# Varying a minibinder against nitrogen regulatory protein P-II

Our target was nitrogen regulatory protein P-II from Chloroflexota.

Target sequence: MKLIIAIVKDEDNDAVSTGLTELGFRVTFIASTGGFLRSGRSTLLIGVEDDQVETALLVIRENCIKAPQEKEKRATIFVLKVDQFTQL

Starting binder: EEYVRIKYDGKEIEEPKAKVYDDDDFKIVYRPGINVKLKKGGRIIVKVGENAVLYIYDKNGKLLLEVEVEQ

Co-folded model of the target and the binder:
Amino acid sequence: MKLIIAIVKDEDNDAVSTGLTELGFRVTFIASTGGFLRSGRSTLLIGVEDDQVETALLVIRENCIKAPQEKEKRATIFVLKVDQFTQL
Amino acid sequence: EEYVRIKYDGKEIEEPKAKVYDDDDFKIVYRPGINVKLKKGGRIIVKVGENAVLYIYDKNGKLLLEVEVEQ
């Protein structure tokens, strides 16, 4: 089982989470950020089976909007191995 | 350059191989060699500054995982 931790822009949060939940993924949101130098980010947690990782990543990629003058990544994503994921 | 710093269970991990997929739009960090035991009551904290830092704590406040990656 894998845990996907996606750091997305706040304006992309609704589209990404909707795309994931429509495919049956469970999405948990955390709004905690330590620094405001790069404010406006949301963190999404998605627990997925190993064979669904690529599907979930595709949904995230398809739903993050690129701003023409943005020099930062549209999302930073961690994929971790976990024994189980329960709602925190 | 693919800078990734990892602490697991309070110890720095010497494992050299985060798989990092980095393109114009996305940075994806795979850590297949680390199995994080997330249980009810744990916390996940993300800080975004010059680097993105992920902290995972157990229900007792013990730091289980720290991953730092250059954005």

Every structure and every verdict on binding here came from computation, and none from measurement.

## Around the target's F78 and C-terminal tail

We begin with A52I, on the binder's sixth strand, where alanine only grazed the target's I7. Relative to the starting design, this change strengthened the predicted association, and the variant became our incumbent, the design to beat. Isoleucine rested against the target's T76 and F78, probably covering hydrophobic surface that a methyl group could not reach.

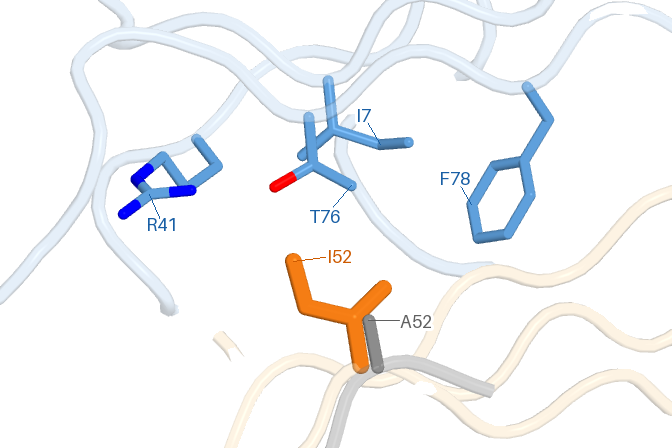
A52I, with the old side chain in gray, the new one in orange, and the target's I7, R41, T76 and F78 in blue. Dashes in these pictures mark polar contacts in a single prediction; a bond that most other predictions lack is treated as absent in the text.

Next came N35K, on strand 4, where asparagine lay against the target's K81 and hydrogen-bonded to D83. Predicted affinity came out flat, so the incumbent stayed. Lysine contacted K81, V82 and D83 and made a salt bridge with D83, while the binder's L38 lost the target's F85. Gains and losses may have cancelled.

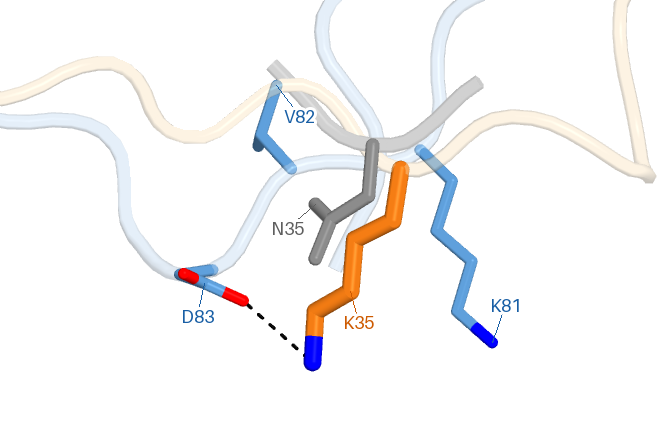
N35K beside the target's K81, V82 and D83.

L38E replaced a loop leucine that leaned on the target's F85. Its computed affinity trailed the incumbent's, and leucine was retained. Glutamate still reached F85, so the likely cost was putting a charge against a nonpolar ring.

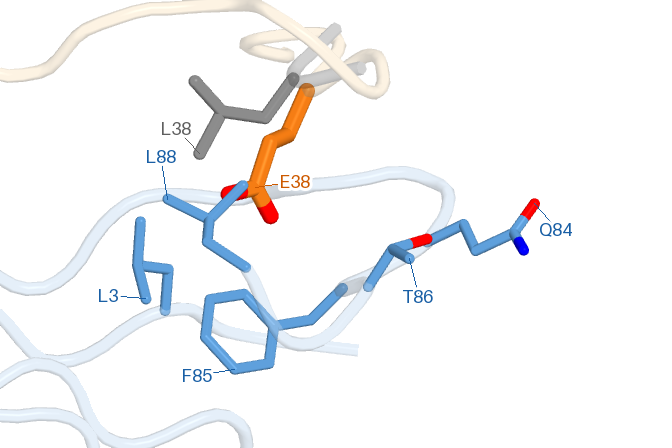
L38E among the target's L3, Q84, F85, T86 and L88.

## The binder's third and fifth strands and adjoining loops

Now consider F26Q, on strand 3, where phenylalanine nestled among the target's R61, C64, R74 and A75. This variant underperformed the incumbent by a wide margin in the prediction and was dropped. It could not be placed reliably on the target, so we have no new contacts to inspect. Presumably the broad ring was an anchor that a smaller, polar side chain could not replace.

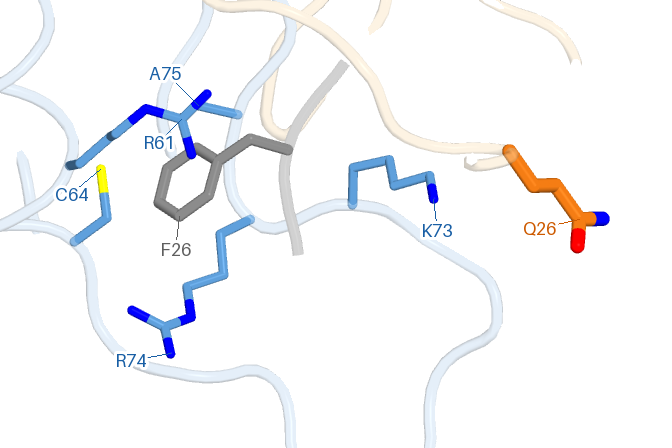
F26Q laid onto the earlier design's pose, with the target's R61, C64, K73, R74 and A75.

G42Y put a ring on a loop glycine that just brushed the target's L88. It did not appreciably alter the modelled association, and glycine stayed. Tyrosine also merely brushed L88, so its bulk apparently went unused.

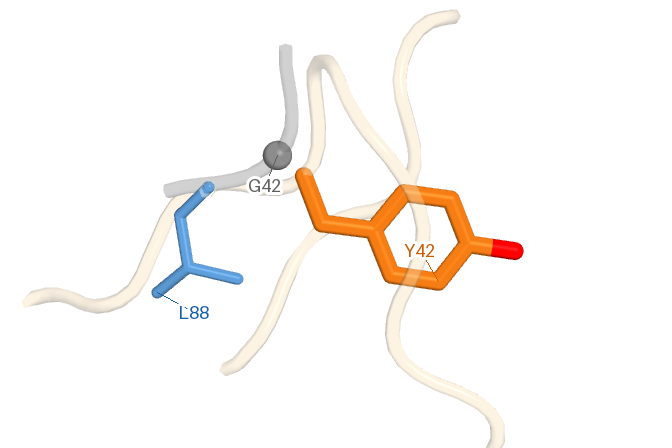
G42Y near the target's L88.

I45E, on strand 5, exchanged an isoleucine that scarcely met the target's T33. Predicted affinity went up, and this variant became the incumbent. Glutamate made only glancing contact with T33 and G34, and the binder's L38 lost the target's F85, so the contacts did not explain the gain. Perhaps this position suited a polar side chain.

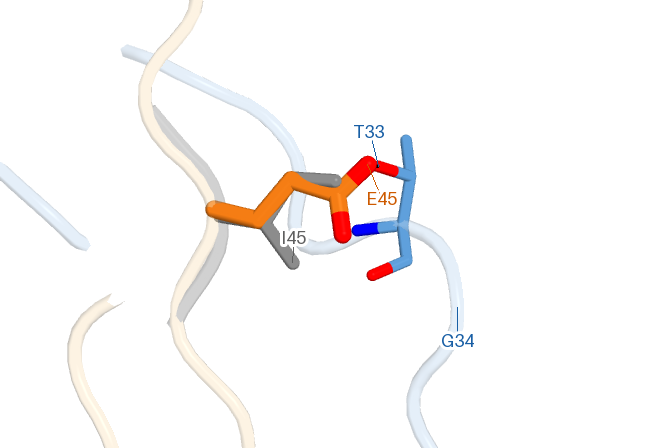
I45E near the target's T33 and G34.

R31L lay in the loop after strand 3, where the incumbent's arginine held the target's V79 through a backbone hydrogen bond. The computed affinity with leucine exceeded the incumbent's, and R31L was carried forward with A52I and I45E. Leucine kept the backbone bond and settled against the target's L80, plausibly a snugger partner for it than a long, charged arginine.

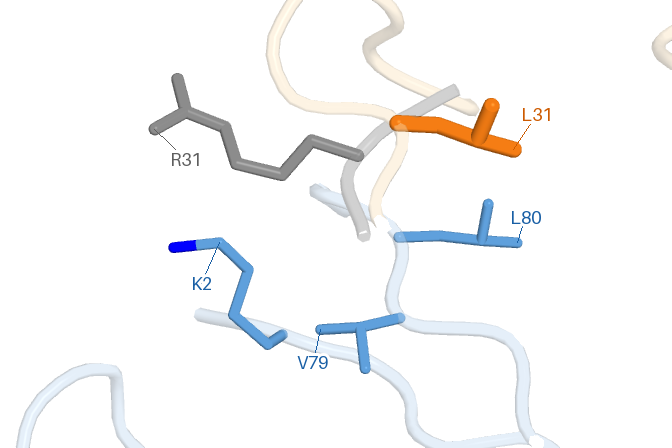
R31L with the target's K2, V79 and L80.

## The binder's second to fourth strands and nearby loops

D22K reversed a charge on strand 2, where aspartate formed a salt bridge with the target's K73. The variant was predicted to perform like the incumbent and was not kept. Lysine found no stable partner, and the binder's K27 also lost contact with K73, suggesting that these interactions contributed little.

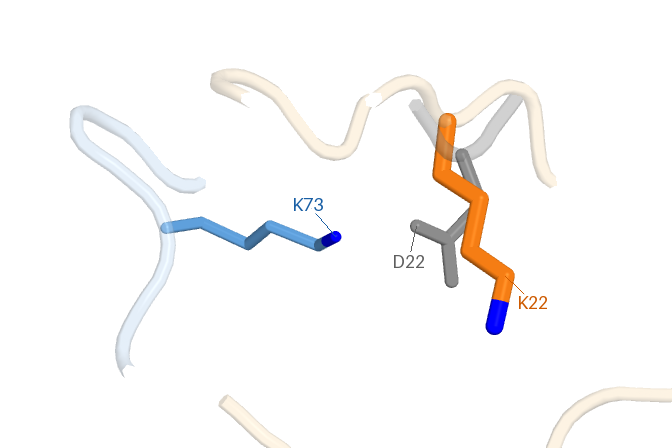
D22K beside the target's K73.

Next door, Y21V shrank a tyrosine that only skimmed the target's R61. The predicted association was essentially unchanged, and the incumbent stood. Valine skimmed R61 too, so the ring had probably added little to the interface.

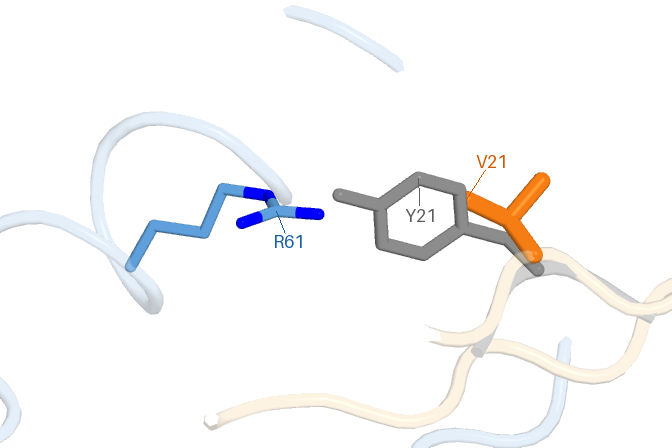
Y21V near the target's R61.

L38W brings us back to the loop leucine, which by now rested on the target's L88. Computed affinity stayed level, and leucine remained. Tryptophan spread across the target's V82, F85 and L88, so here a wider footprint brought no evident benefit.

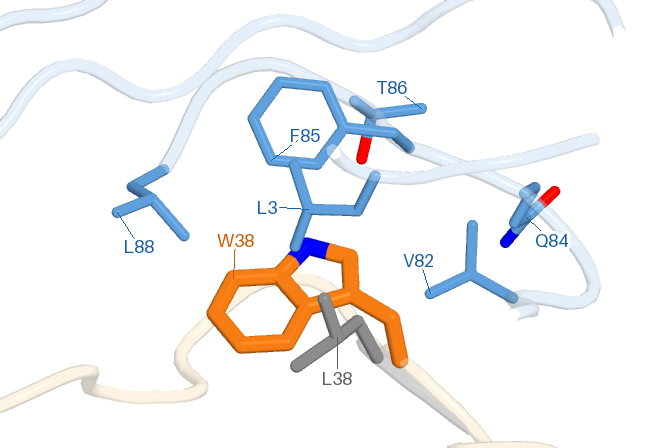
L38W among the target's L3, V82, F85 and L88.

I28T altered a strand 3 isoleucine lying against the target's L57 and I77. Its expected affinity roughly equalled that of the incumbent, which stayed. Threonine lost L57 but kept I77 and hydrogen-bonded to the target's R61, possibly trading nonpolar contact for a polar one of similar worth.

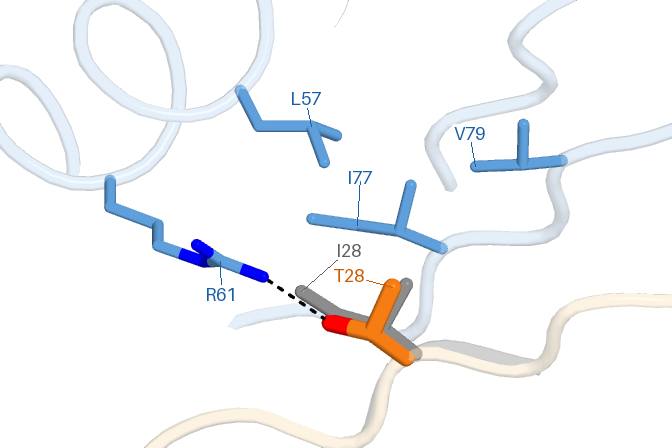
I28T with the target's L57, R61, I77 and V79.

I34K introduced a charge on strand 4, where isoleucine hardly reached the target's K81. In the model, this binder performed like the incumbent and was set aside. Lysine stayed just as marginal, probably too far from K81 for the like charges to matter.

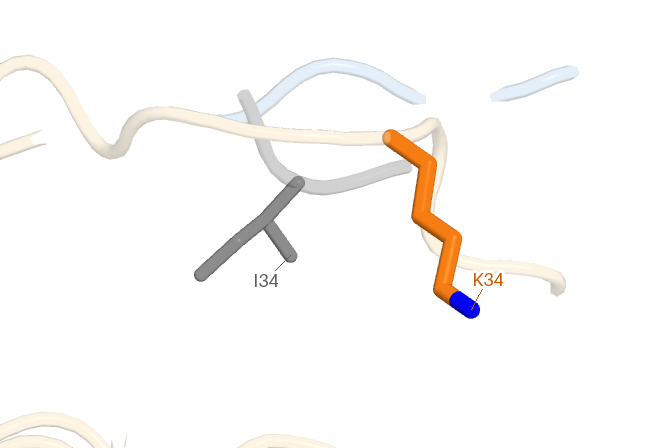
I34K, with no target residue close enough to be drawn.

D24E lengthened a loop aspartate at the fringe of the target's E72 and K73. The predicted association remained about the same, so aspartate stayed. Glutamate only grazed K73, and its extra reach seemed to find nothing useful.

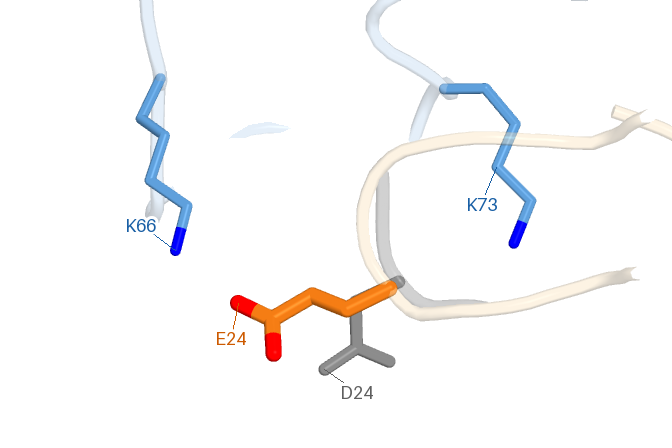
D24E near the target's K66 and K73.

L38F placed another aromatic ring where leucine contacted the target's L88. Predicted affinity was flat, and the incumbent held. Phenylalanine made only a faint contact with the target's Q84. With leucine, tryptophan and phenylalanine alike and glutamate worse, avoiding an acidic group here seemed more important than the exact packing.

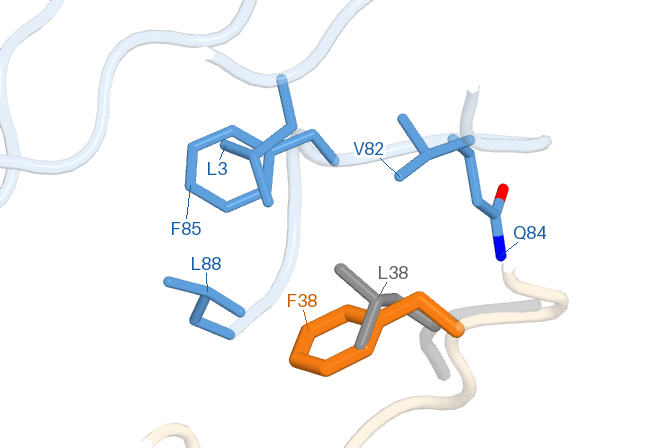
L38F among the target's L3, V82, Q84, F85 and L88.

D25A trimmed a busy loop residue. Aspartate lay against the target's K66 and R74, formed a salt bridge with K66, and made backbone hydrogen bonds to R74 and A75. The computed affinity with alanine about matched the incumbent's, and the change was not adopted. Only the backbone bonds survived at this position, hinting that they mattered more than the charge.

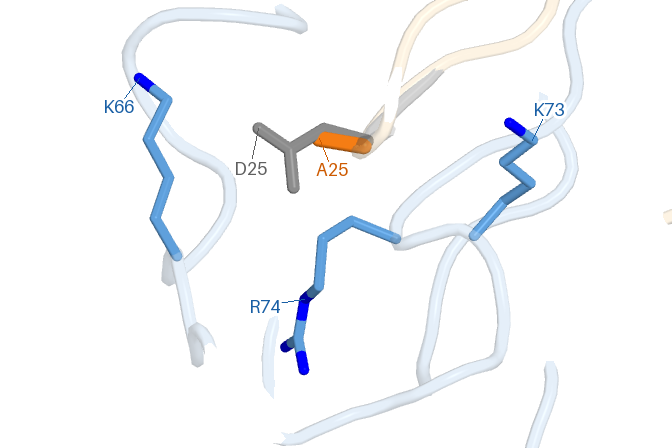
D25A beside the target's K66, K73 and R74.

## Near the target's G34 loop and L80

V46I enlarged a strand 5 valine that sat on the target's I7. This variant was predicted to bind much like the incumbent, so valine stayed. Isoleucine kept I7, reached the target's T43 and gained a backbone hydrogen bond with G34. The contacts did not reveal why these additions made no difference.

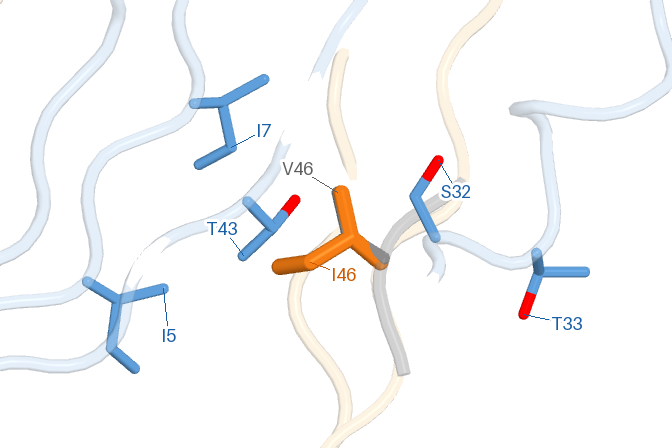
V46I with the target's I5, I7, S32, T33 and T43.

E45K reversed the glutamate adopted earlier, which by now had no lasting contact with the target. The modelled association was about unchanged, and glutamate remained. Lysine found no partner either. The earlier gain therefore probably owed more to replacing isoleucine with something polar than to the negative charge.

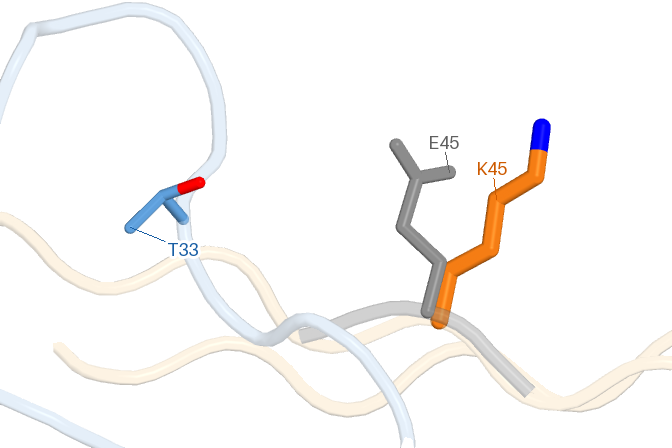
E45K near the target's T33.

K47L, further along strand 5, replaced a lysine that lightly touched the target's T33 and G35. Predicted affinity held steady, as did the incumbent. Leucine lay against G34, and the binder's I44 and V46 gained backbone hydrogen bonds to the target's S32 and G34. Perhaps ordering this glycine-rich loop cost as much as the bonds returned.

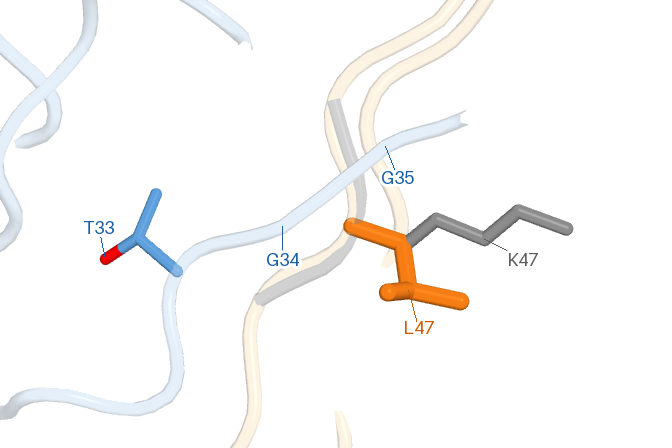
K47L beside the target's T33, G34 and G35.

L31F enlarged the loop leucine that contacted the target's L80 and bonded to the backbone of V79. Its computed affinity fell below the incumbent's, so leucine stayed. Phenylalanine kept both interactions and added the target's F78, but the binder's neighbouring Y30 lost the target's L57. The larger ring may have nudged strand 3 out of its preferred fit.

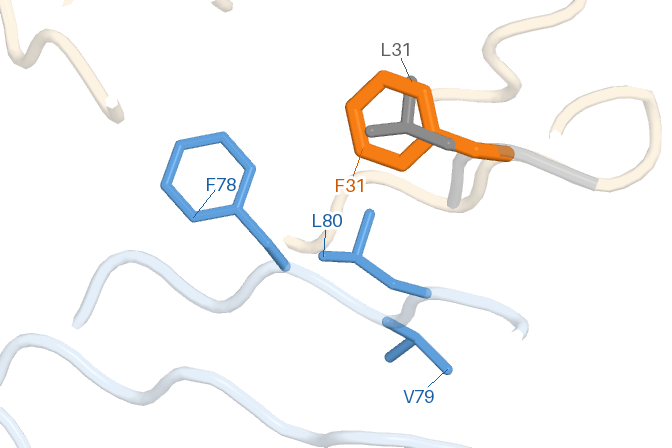
L31F with the target's F78, V79 and L80.

## The interface as a whole

The best design in the series carried R31L, I45E and A52I, and its predicted binding ranked far above that of the start.

Final binder: EEYVRIKYDGKEIEEPKAKVYDDDDFKIVYLPGINVKLKKGGRIEVKVGENIVLYIYDKNGKLLLEVEVEQ

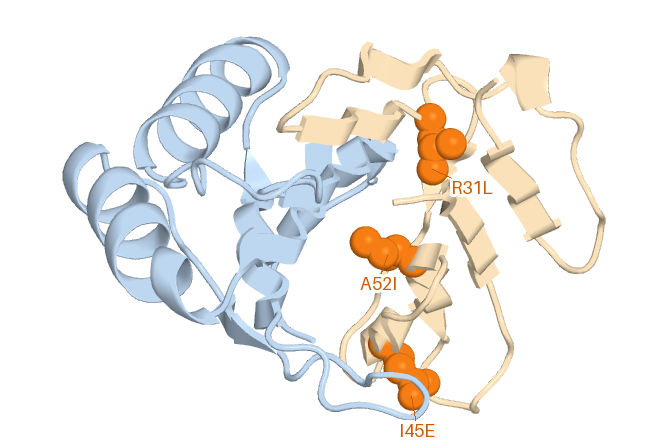
The final complex, with the target in pale blue, the binder in pale orange, and the side chains changed by R31L, I45E and A52I as orange spheres.

So what did this target want? The predictions favored a binder whose backbone, from residue 25 to 31, paired with the target from R74 to V79, with nonpolar side chains packed around that pairing. They favored the aromatic F26 against the target's R61, C64, R74 and A75, isoleucine over alanine at 52 against T76 and F78, and a mid-sized aliphatic leucine at 31 against L80. The binder's V29, L54, V67 and V69 also surrounded the target's F78, and its I44 met the target's I30, L45 and L88, although no variant tested these positions.

At the margins, the predictions favored a nonpolar residue at binder position 38 and accepted either charge at 45. The changes to avoid were glutamine at 26 above all, glutamate at 38 and phenylalanine at 31. Adding or removing salt bridges made little predicted difference, and extra contacts alone were no promise of a better design.